# Mutational analysis of a minibinder against a Pseudomonas DUF2513 protein

A surface crowded with carboxylates poses a chemical problem: its groups are well solvated, and a binder must repay the cost of displacing their water. The site on this Pseudomonas DUF2513 domain-containing protein was of that kind, with acidic loops beside a helix bearing aromatic, aliphatic and polar side chains. The starting binder was a helical protein of 77 residues.

Target sequence: MKRCLHFSAALLIYLEDTLDPLGADSYDLLNYFSDQLNAEEENEQALLQDRLSYHLAILEGAALIRGQTQEGDESLYYTLTWAGHDYLDAHRSDAPRSYAGLL

Starting binder: SYEEARRRIQQYARDFLVDAMRDLMNLDEGELEELLRQIDALAAMPGLSPDQRRAVERLRRHAEANRDRARRRAARQ

Computed backbone of the complex, before any changes:
């Protein structure tokens, strides 16, 4: 699977806009992108889940986001790191103007 | 004792949250409606930690989103 800069920028913007100090878990992100991309069918959900998992892994591997578990469940909660904020500040124009047809 | 009862409630909530989050994407509309009723019952229990109350509300949000999506799929068929 290949890195998509548009999807990455959109993901980082979502985390920047998240008001909860714990950040967003993978279901928050899946629901957001499902709604933005109108990905309602089961096969579309599976593809989006795979694409999201891939980008979370590479963005965390690049230290642009940080995943942490929360006591009481197994969900990973993601926040932007300082480097993630710097990257987004420099690359905000990579975000798509419309999410329609991005996937 | 009060402390023992609180520990048991918190253990129940932890186990419930783990199981529900694991299974969430595999539930159909009816199962999601039952889960939402169980979430209401859990949220009403005394003794949950603040972290657990936040996790319960996150689970509710995810279950509602999945149920609403399942309803939209059914309406198209």
């Amino acid at each position: 699977m290949k890195r998509c800069l548009h999807f990455s920028a959109a993901l980082l913007i979502y985390l920047e806009d998240t008001l909860d100090p714990l950040g967003a878990d993978s279901y928050d992100l899946l629901n957001y992108f499902s709604d933005q991309l109108n990905a309602e069918e089961e096969n579309e959900q599976a593809l989006l889940q795979d694409r999201l998992s891939y980008h979370l892994a590479i963005l965390e591997g690049a230290a642009l986001i940080r995943g942490q578990t929360q006591e009481g469940d197994e969900s990973l909660y993601y926040t932007l790191t300082w480097a993630g904020h710097d990257y987004l500040d420099a690359h905000r124009s990579d975000a798509p103007r419309s999410y329609a047809g991005l996937l | 004792s009060y402390e023992e009862a609180r520990r048991r409630i918190q253990q129940y909530a932890r186990d419930f949250l783990v199981d529900a989050m694991r299974d969430l994407m595999n539930l159909d509309e009816g199962e999601l409606e039952e889960l939402l009723r169980q979430i209401d019952a859990l949220a009403a229990m005394p003794g949950l930690s603040p972290d657990q109350r936040r996790a319960v509300e996150r689970l509710r949000r995810h279950a509602e989103a999945n149920r609403d999506r399942a309803r939209r799929r059914a309406a198209r068929q």

All structures were predicted, and every effect came from a computed assessment of the interface rather than from measurement. Each variant was made from, and compared with, the best design so far, termed the incumbent. Mutations always refer to the binder.

## M25F, L36F and D51N

Binder M25, in helix 1, lay against target Y27 and L30. L36, in helix 2, made no steady contact, and D51, in helix 3, grazed target Q70 and E71. With M25F, L36F and D51N, predicted affinity was raised, and the variant became the incumbent. F25 additionally reached target Q45, while N51 met target Q70 and hydrogen-bonded to the E71 backbone. Removing a negative charge beside an acidic loop may have helped, although no mutation was isolated.

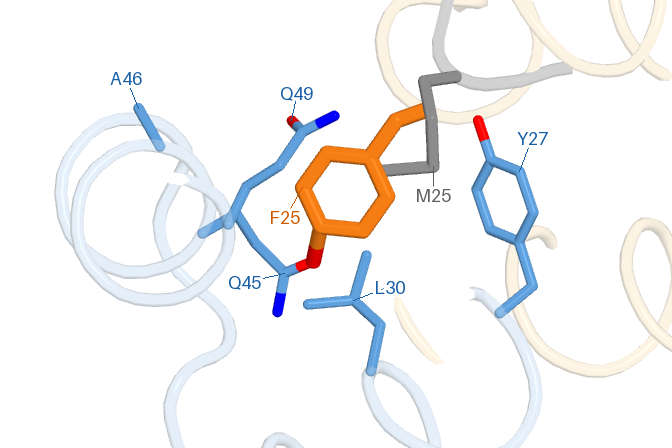
M25F beside target Y27, L30 and Q45, with the old side chain gray, the new one orange and target residues blue. Here and below, any dashes link polar atoms that lie close in one sampled model; only those that persist from model to model count as bonds in the text.

## Q11E, V18T and P50E

Of binder Q11, V18 and P50, only V18, in helix 1, steadily touched the target, at E74. Applied together, Q11E, V18T and P50E were predicted to benefit binding and were carried forward. T18 hydrogen-bonded to target E74, while neither new glutamate made steady contact. A hydroxyl plausibly suited the carboxylate better than a methyl group had, but its share of the gain remained unknown.

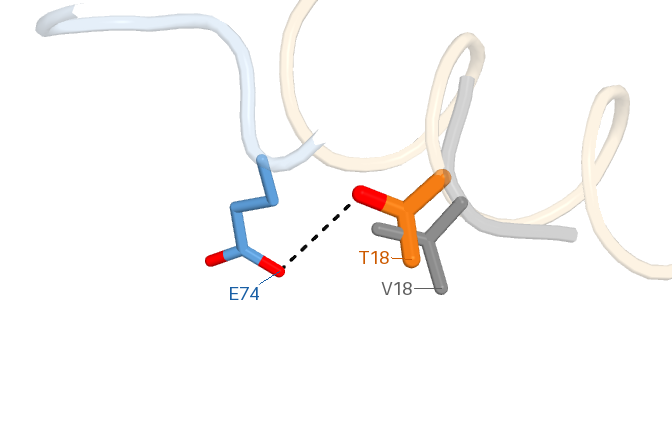
V18T beside target E74.

## N51K and A55Y

In helix 3, binder N51 contacted target Q70 and E71, and A55 rested on target D73. Engineered into the incumbent, N51K and A55Y greatly loosened predicted binding and were discarded. The complex could not be modelled reliably. Tyrosine may have been too large for the space that alanine occupied.

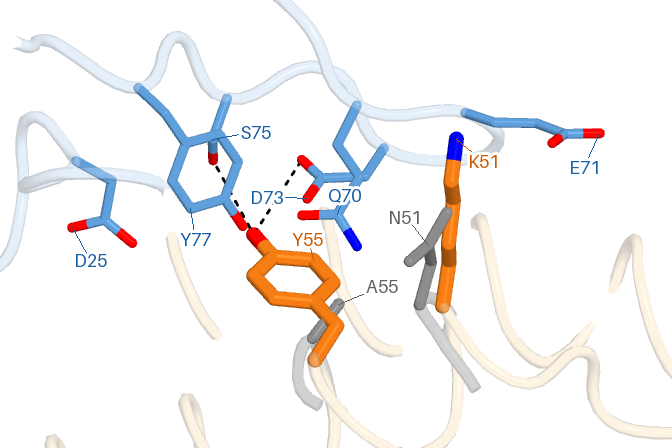
N51K and A55Y near target Q70, E71, D73 and Y77.

## S49L and N66S

Binder loop residue S49 brushed target E71, and N66, in helix 3, had no steady partner. S49L with N66S merited attention because it improved predicted binding, giving a new incumbent. L49 settled against target E71 and S66 hydrogen-bonded to target Y27, although binder M21 and N51 each lost a backbone hydrogen bond. Either fuller packing or the new polar contact could have explained the gain.

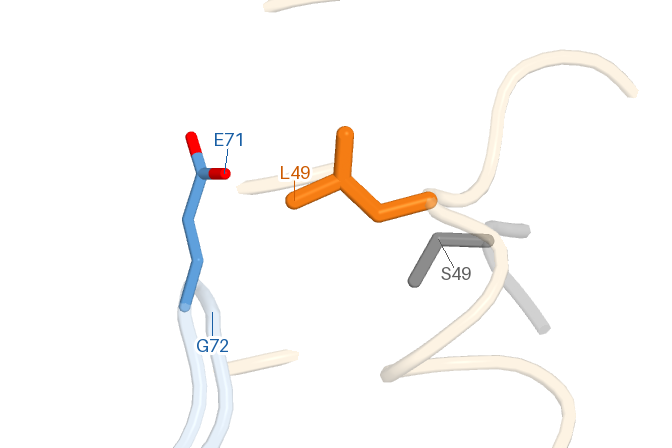
S49L beside target E71 and G72.

## L24G, F25R and R69A

Binder L24 and F25 both covered target Y27, with F25 extending to target L30, N31, S34 and Q45. R69, in helix 3, bonded to target N31 and D35. If L24G, F25R and R69A were made, the binder was expected to bind far worse, so none was kept. No dependable pose emerged, perhaps because nonpolar packing and a salt bridge were removed at once.

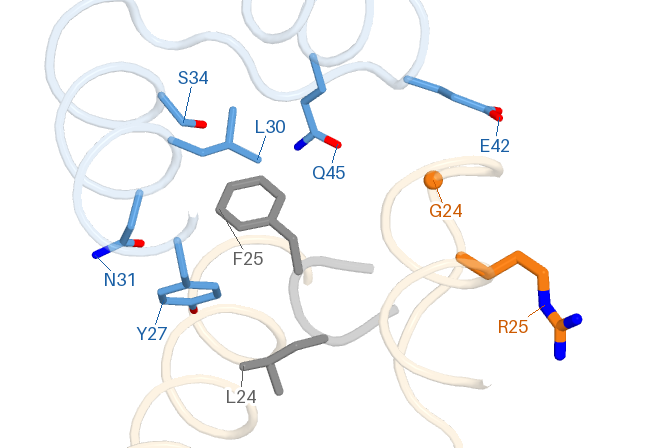
F25R and L24G, laid onto the earlier pose, near target Y27, L30 and N31.

## R69L

Binder R69 hydrogen-bonded to target N31 and formed a salt bridge with target D35. Taken alone, R69L was predicted to bind less tightly than the incumbent and was dropped. L69 lay against target E40 and Q45 instead. This packing apparently could not replace the polar bonds of a guanidinium group.

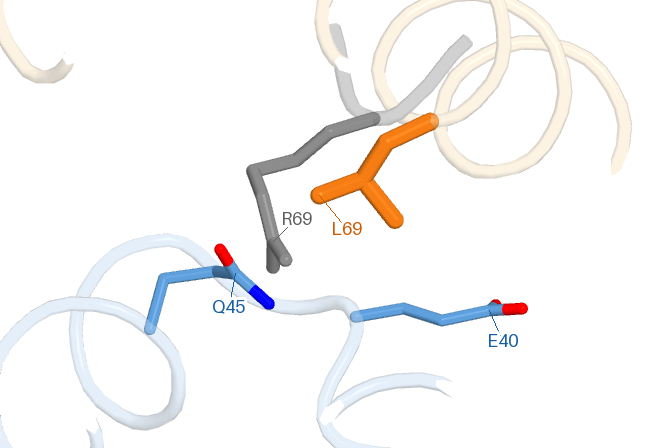
R69L near target E40 and Q45, with the old binder laid onto the new pose.

## R14N, L49H and R58P

Binder R14, in helix 1, touched target G72 and E74, and L49 touched target E71. R58, in helix 3, formed salt bridges with target D20, D25 and D28 and also contacted G23 and Y77. With R14N, L49H and R58P, predicted affinity was sharply lowered, and the incumbent stood. The binder's placement became uncertain. Proline could have both abolished the salt bridges and distorted the helix, though the other mutations may have contributed.

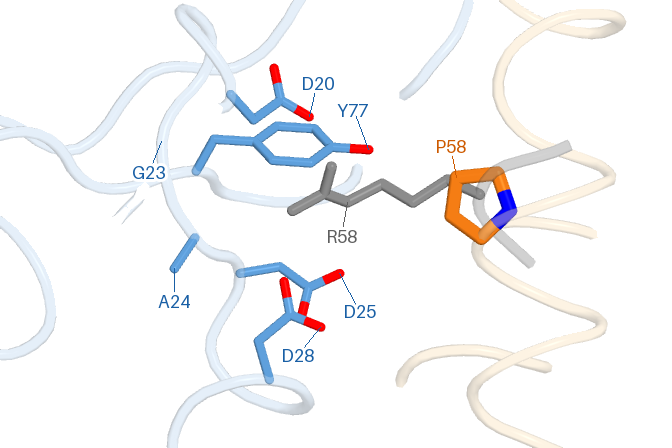
R58P near target D20, D25, D28 and Y77.

## L49H and R58Y

L49H and R58Y again replaced the leucine on target E71 and the arginine among the target's aspartates. Applied to this binder, the pair was predicted to be highly detrimental and was set aside. No trustworthy complex resulted. Since tyrosine fits a helix better than proline does, lost charge offered an explanation for both R58 variants, but they also shared L49H.

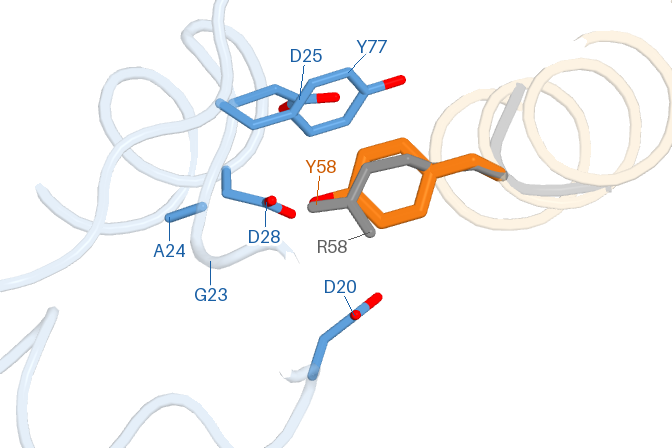
R58Y, laid onto the earlier pose, near target D20, D25 and D28.

## L17P, M21E and F25W

In helix 1, binder L17 skimmed target G72, M21 lightly touched target D25, Y27 and S75, and F25 covered the patch around target L30. Introduced into the incumbent, L17P, M21E and F25W greatly loosened modelled binding and were rejected. The new contacts could not be assigned. A helix-breaking proline, a carboxylate near target D25 and an oversized ring were all possible causes.

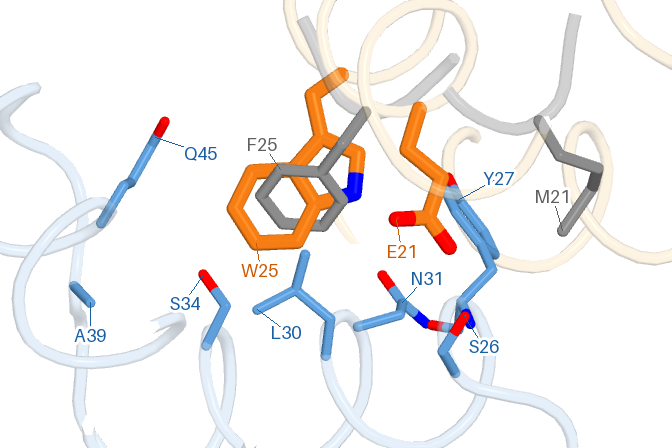
F25W and M21E near target Y27, L30 and N31.

## F25K and L49S

Binder F25 lay over target Y27 and L30, and L49 against target E71. F25K with L49S was notable because it severely impaired predicted binding, and it was not retained. K25 made only a backbone hydrogen bond to target Y27, S49 scarcely reached target E71, and binder S66 lost its bonds to Y27. Earlier incumbents had tolerated S49, which suggested that charge on the nonpolar patch was the larger problem.

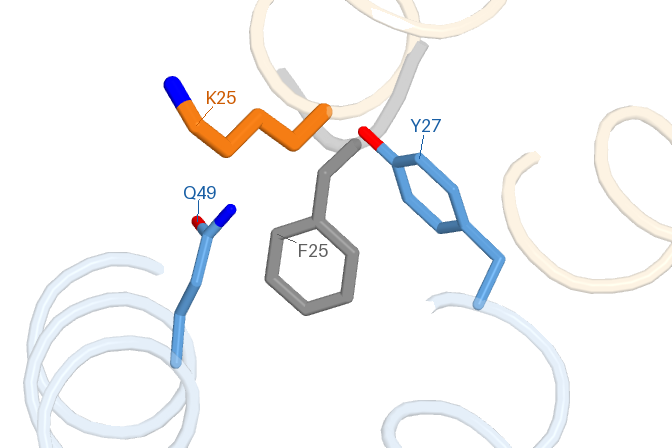
F25K near target Y27 and Q49, with the old binder laid onto the new pose.

## N51A and A55R

Binder N51 leaned on target Q70, and A55 on target D73. If N51A and A55R were made, binding was expected to be far worse, so the incumbent remained. No convincing arrangement was found. Although arginine complements aspartate in charge, it may have lacked room here.

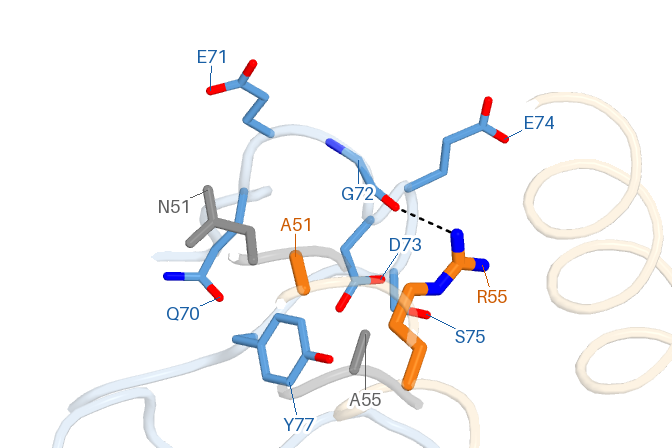
A55R and N51A near target Q70, E71, D73 and Y77.

## L24I, Q52R and R69E

Binder L24 touched target Y27, Q52 in helix 3 hydrogen-bonded to the backbone of target G72, and R69 paired with target D35. Taken as a whole, the L24I, Q52R and R69E variant was predicted to bind much less tightly and was discarded. Its pose was unresolved. Repulsion between binder E69 and target D35 was plausible, as was disruption of the glutamine's bond.

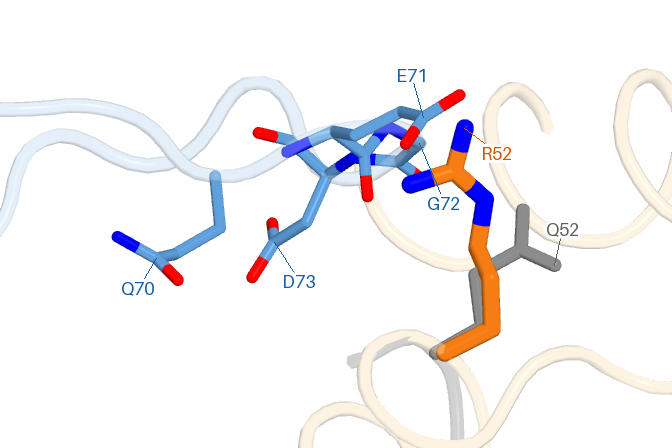
Q52R, laid onto the earlier pose, near target Q70, E71, G72 and D73.

## R61A and H62W

In helix 3, binder R61 only grazed target D20, whereas H62 hydrogen-bonded to and lay against target D25 and Y27. With R61A and H62W, computed affinity fell far below that of the incumbent, which was kept. No reliable interface was obtained. Tryptophan may have overfilled a polar site, while alanine removed a positive charge near the aspartates.

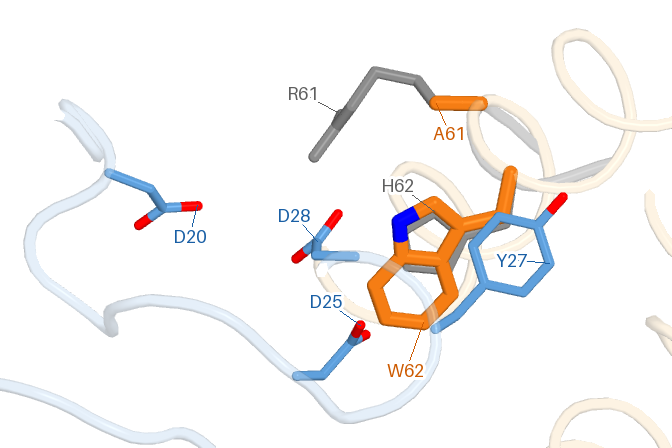
H62W and R61A, laid onto the earlier pose, near target D20, D25, Y27 and D28.

## M21N, A55R and A65W

Binder M21 and, in helix 3, A65 made glancing contacts around target Y27, while A55 sat on target D73. Applied together, M21N, A55R and A65W were predicted to be strongly detrimental and were abandoned. The binder could not be placed with confidence. Enlarging two alanines may have held helix 3 away from the target.

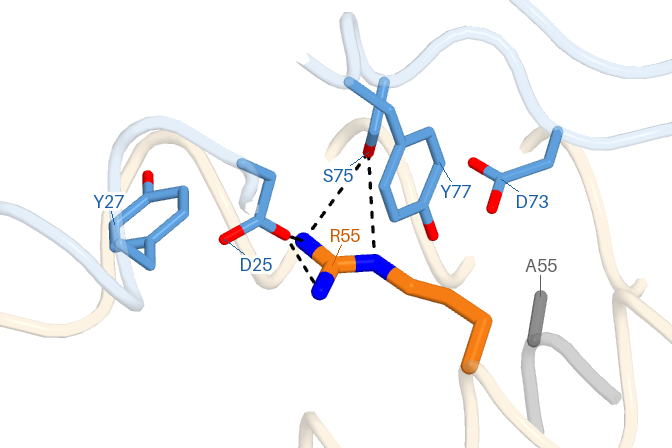
A55R near target D25, D73, S75 and Y77.

## A55L

A55L changed only the binder methyl group that rested on target D73. Engineered into the incumbent, it greatly loosened predicted binding and was not adopted. Again no credible pose emerged, but here one mutation sufficed. Together with the tyrosine and arginine variants, this pointed to a size limit at position 55.

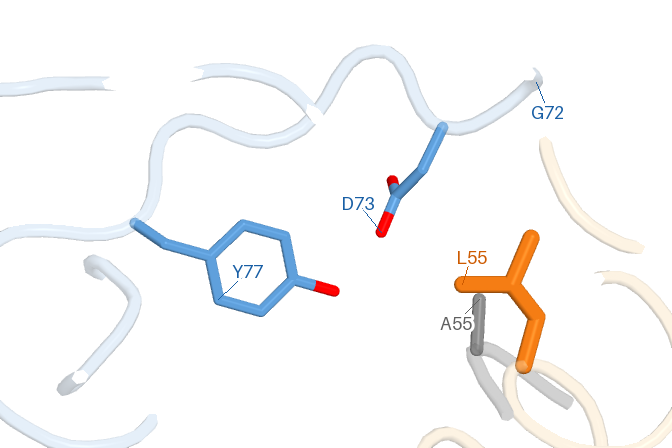
A55L beside target G72, D73 and Y77.

## Q52L, S66R and R76K

Along helix 3, binder Q52 hydrogen-bonded to target G72 and S66 to target Y27, while R76 paired with target E40. The combination of Q52L, S66R and R76K deserved a look because it severely impaired modelled binding, leaving the incumbent in place. Its geometry was indeterminate. Loss of the glutamine amide or crowding by R66 could have been responsible, whereas K76 at least preserved charge.

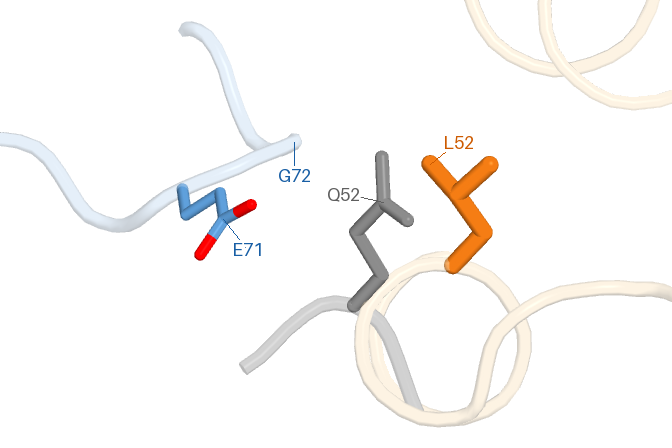
Q52L beside target E71 and G72.

## F25M

Binder F25 contacted target Y27, L30, N31, S34 and Q45. If F25M was made, restoring the original residue, the binder was predicted to bind better, and this variant became the incumbent. M25 lay against target Y27, L30, Q45 and Q49. Binder M21 regained its backbone hydrogen bond to target Y27 and R61 paired with target D28, while binder H62 and S66 lost hydrogen bonds to Y27. Flexible methionine may have allowed better seating, which suggested that the earlier gain alongside M25F had come from its companion mutations.

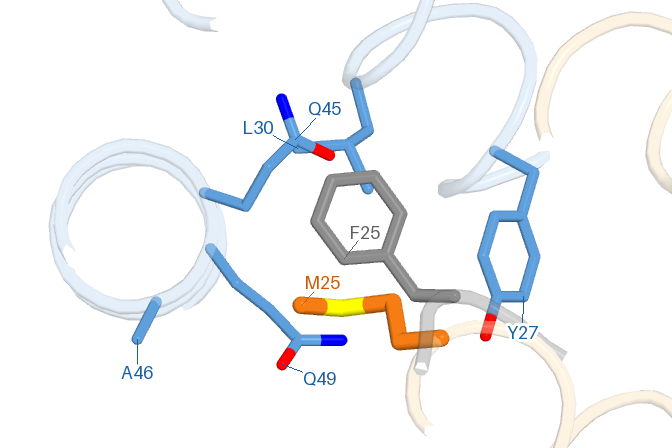
F25M near target Y27, L30, Q45 and Q49, with the old binder laid onto the new pose.

## The resulting design and the target's preferences

The best design carried Q11E, V18T, L36F, S49L, P50E, D51N and N66S. Its interface was modelled with confidence, and it was predicted to bind far better than the starting binder.

Final binder: SYEEARRRIQEYARDFLTDAMRDLMNLDEGELEELFRQIDALAAMPGLLENQRRAVERLRRHAEASRDRARRRAARQ

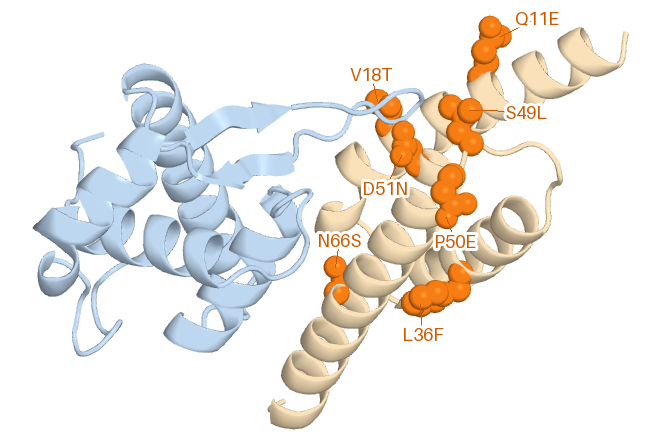
The whole final complex, with the target pale blue, the binder pale orange and side chains that differ from the start as orange spheres.

The predictions favored an arginine-rich face on helix 3. Binder R58 and R61 met the cluster of target D20, D25 and D28, binder H62 hydrogen-bonded to target D25, and binder R69, R72, R73 and R76 engaged target N31, D35, E40 and E41. Of these, only R69 was tested alone, and it outperformed leucine.

Around target Y27 and L30, the predictions favored nonpolar binder residues at 21, 24 and 25, with methionine preferred to phenylalanine at 25. Along the target loop from Q70 to E74, they favored a small alanine at binder position 55 and, on the weaker evidence of combined mutations, T18, L49, N51 and Q52. They disfavored bulk at 55, along with variants that placed charge at 25, put proline within a contacting helix, or removed the arginines facing the target's carboxylates.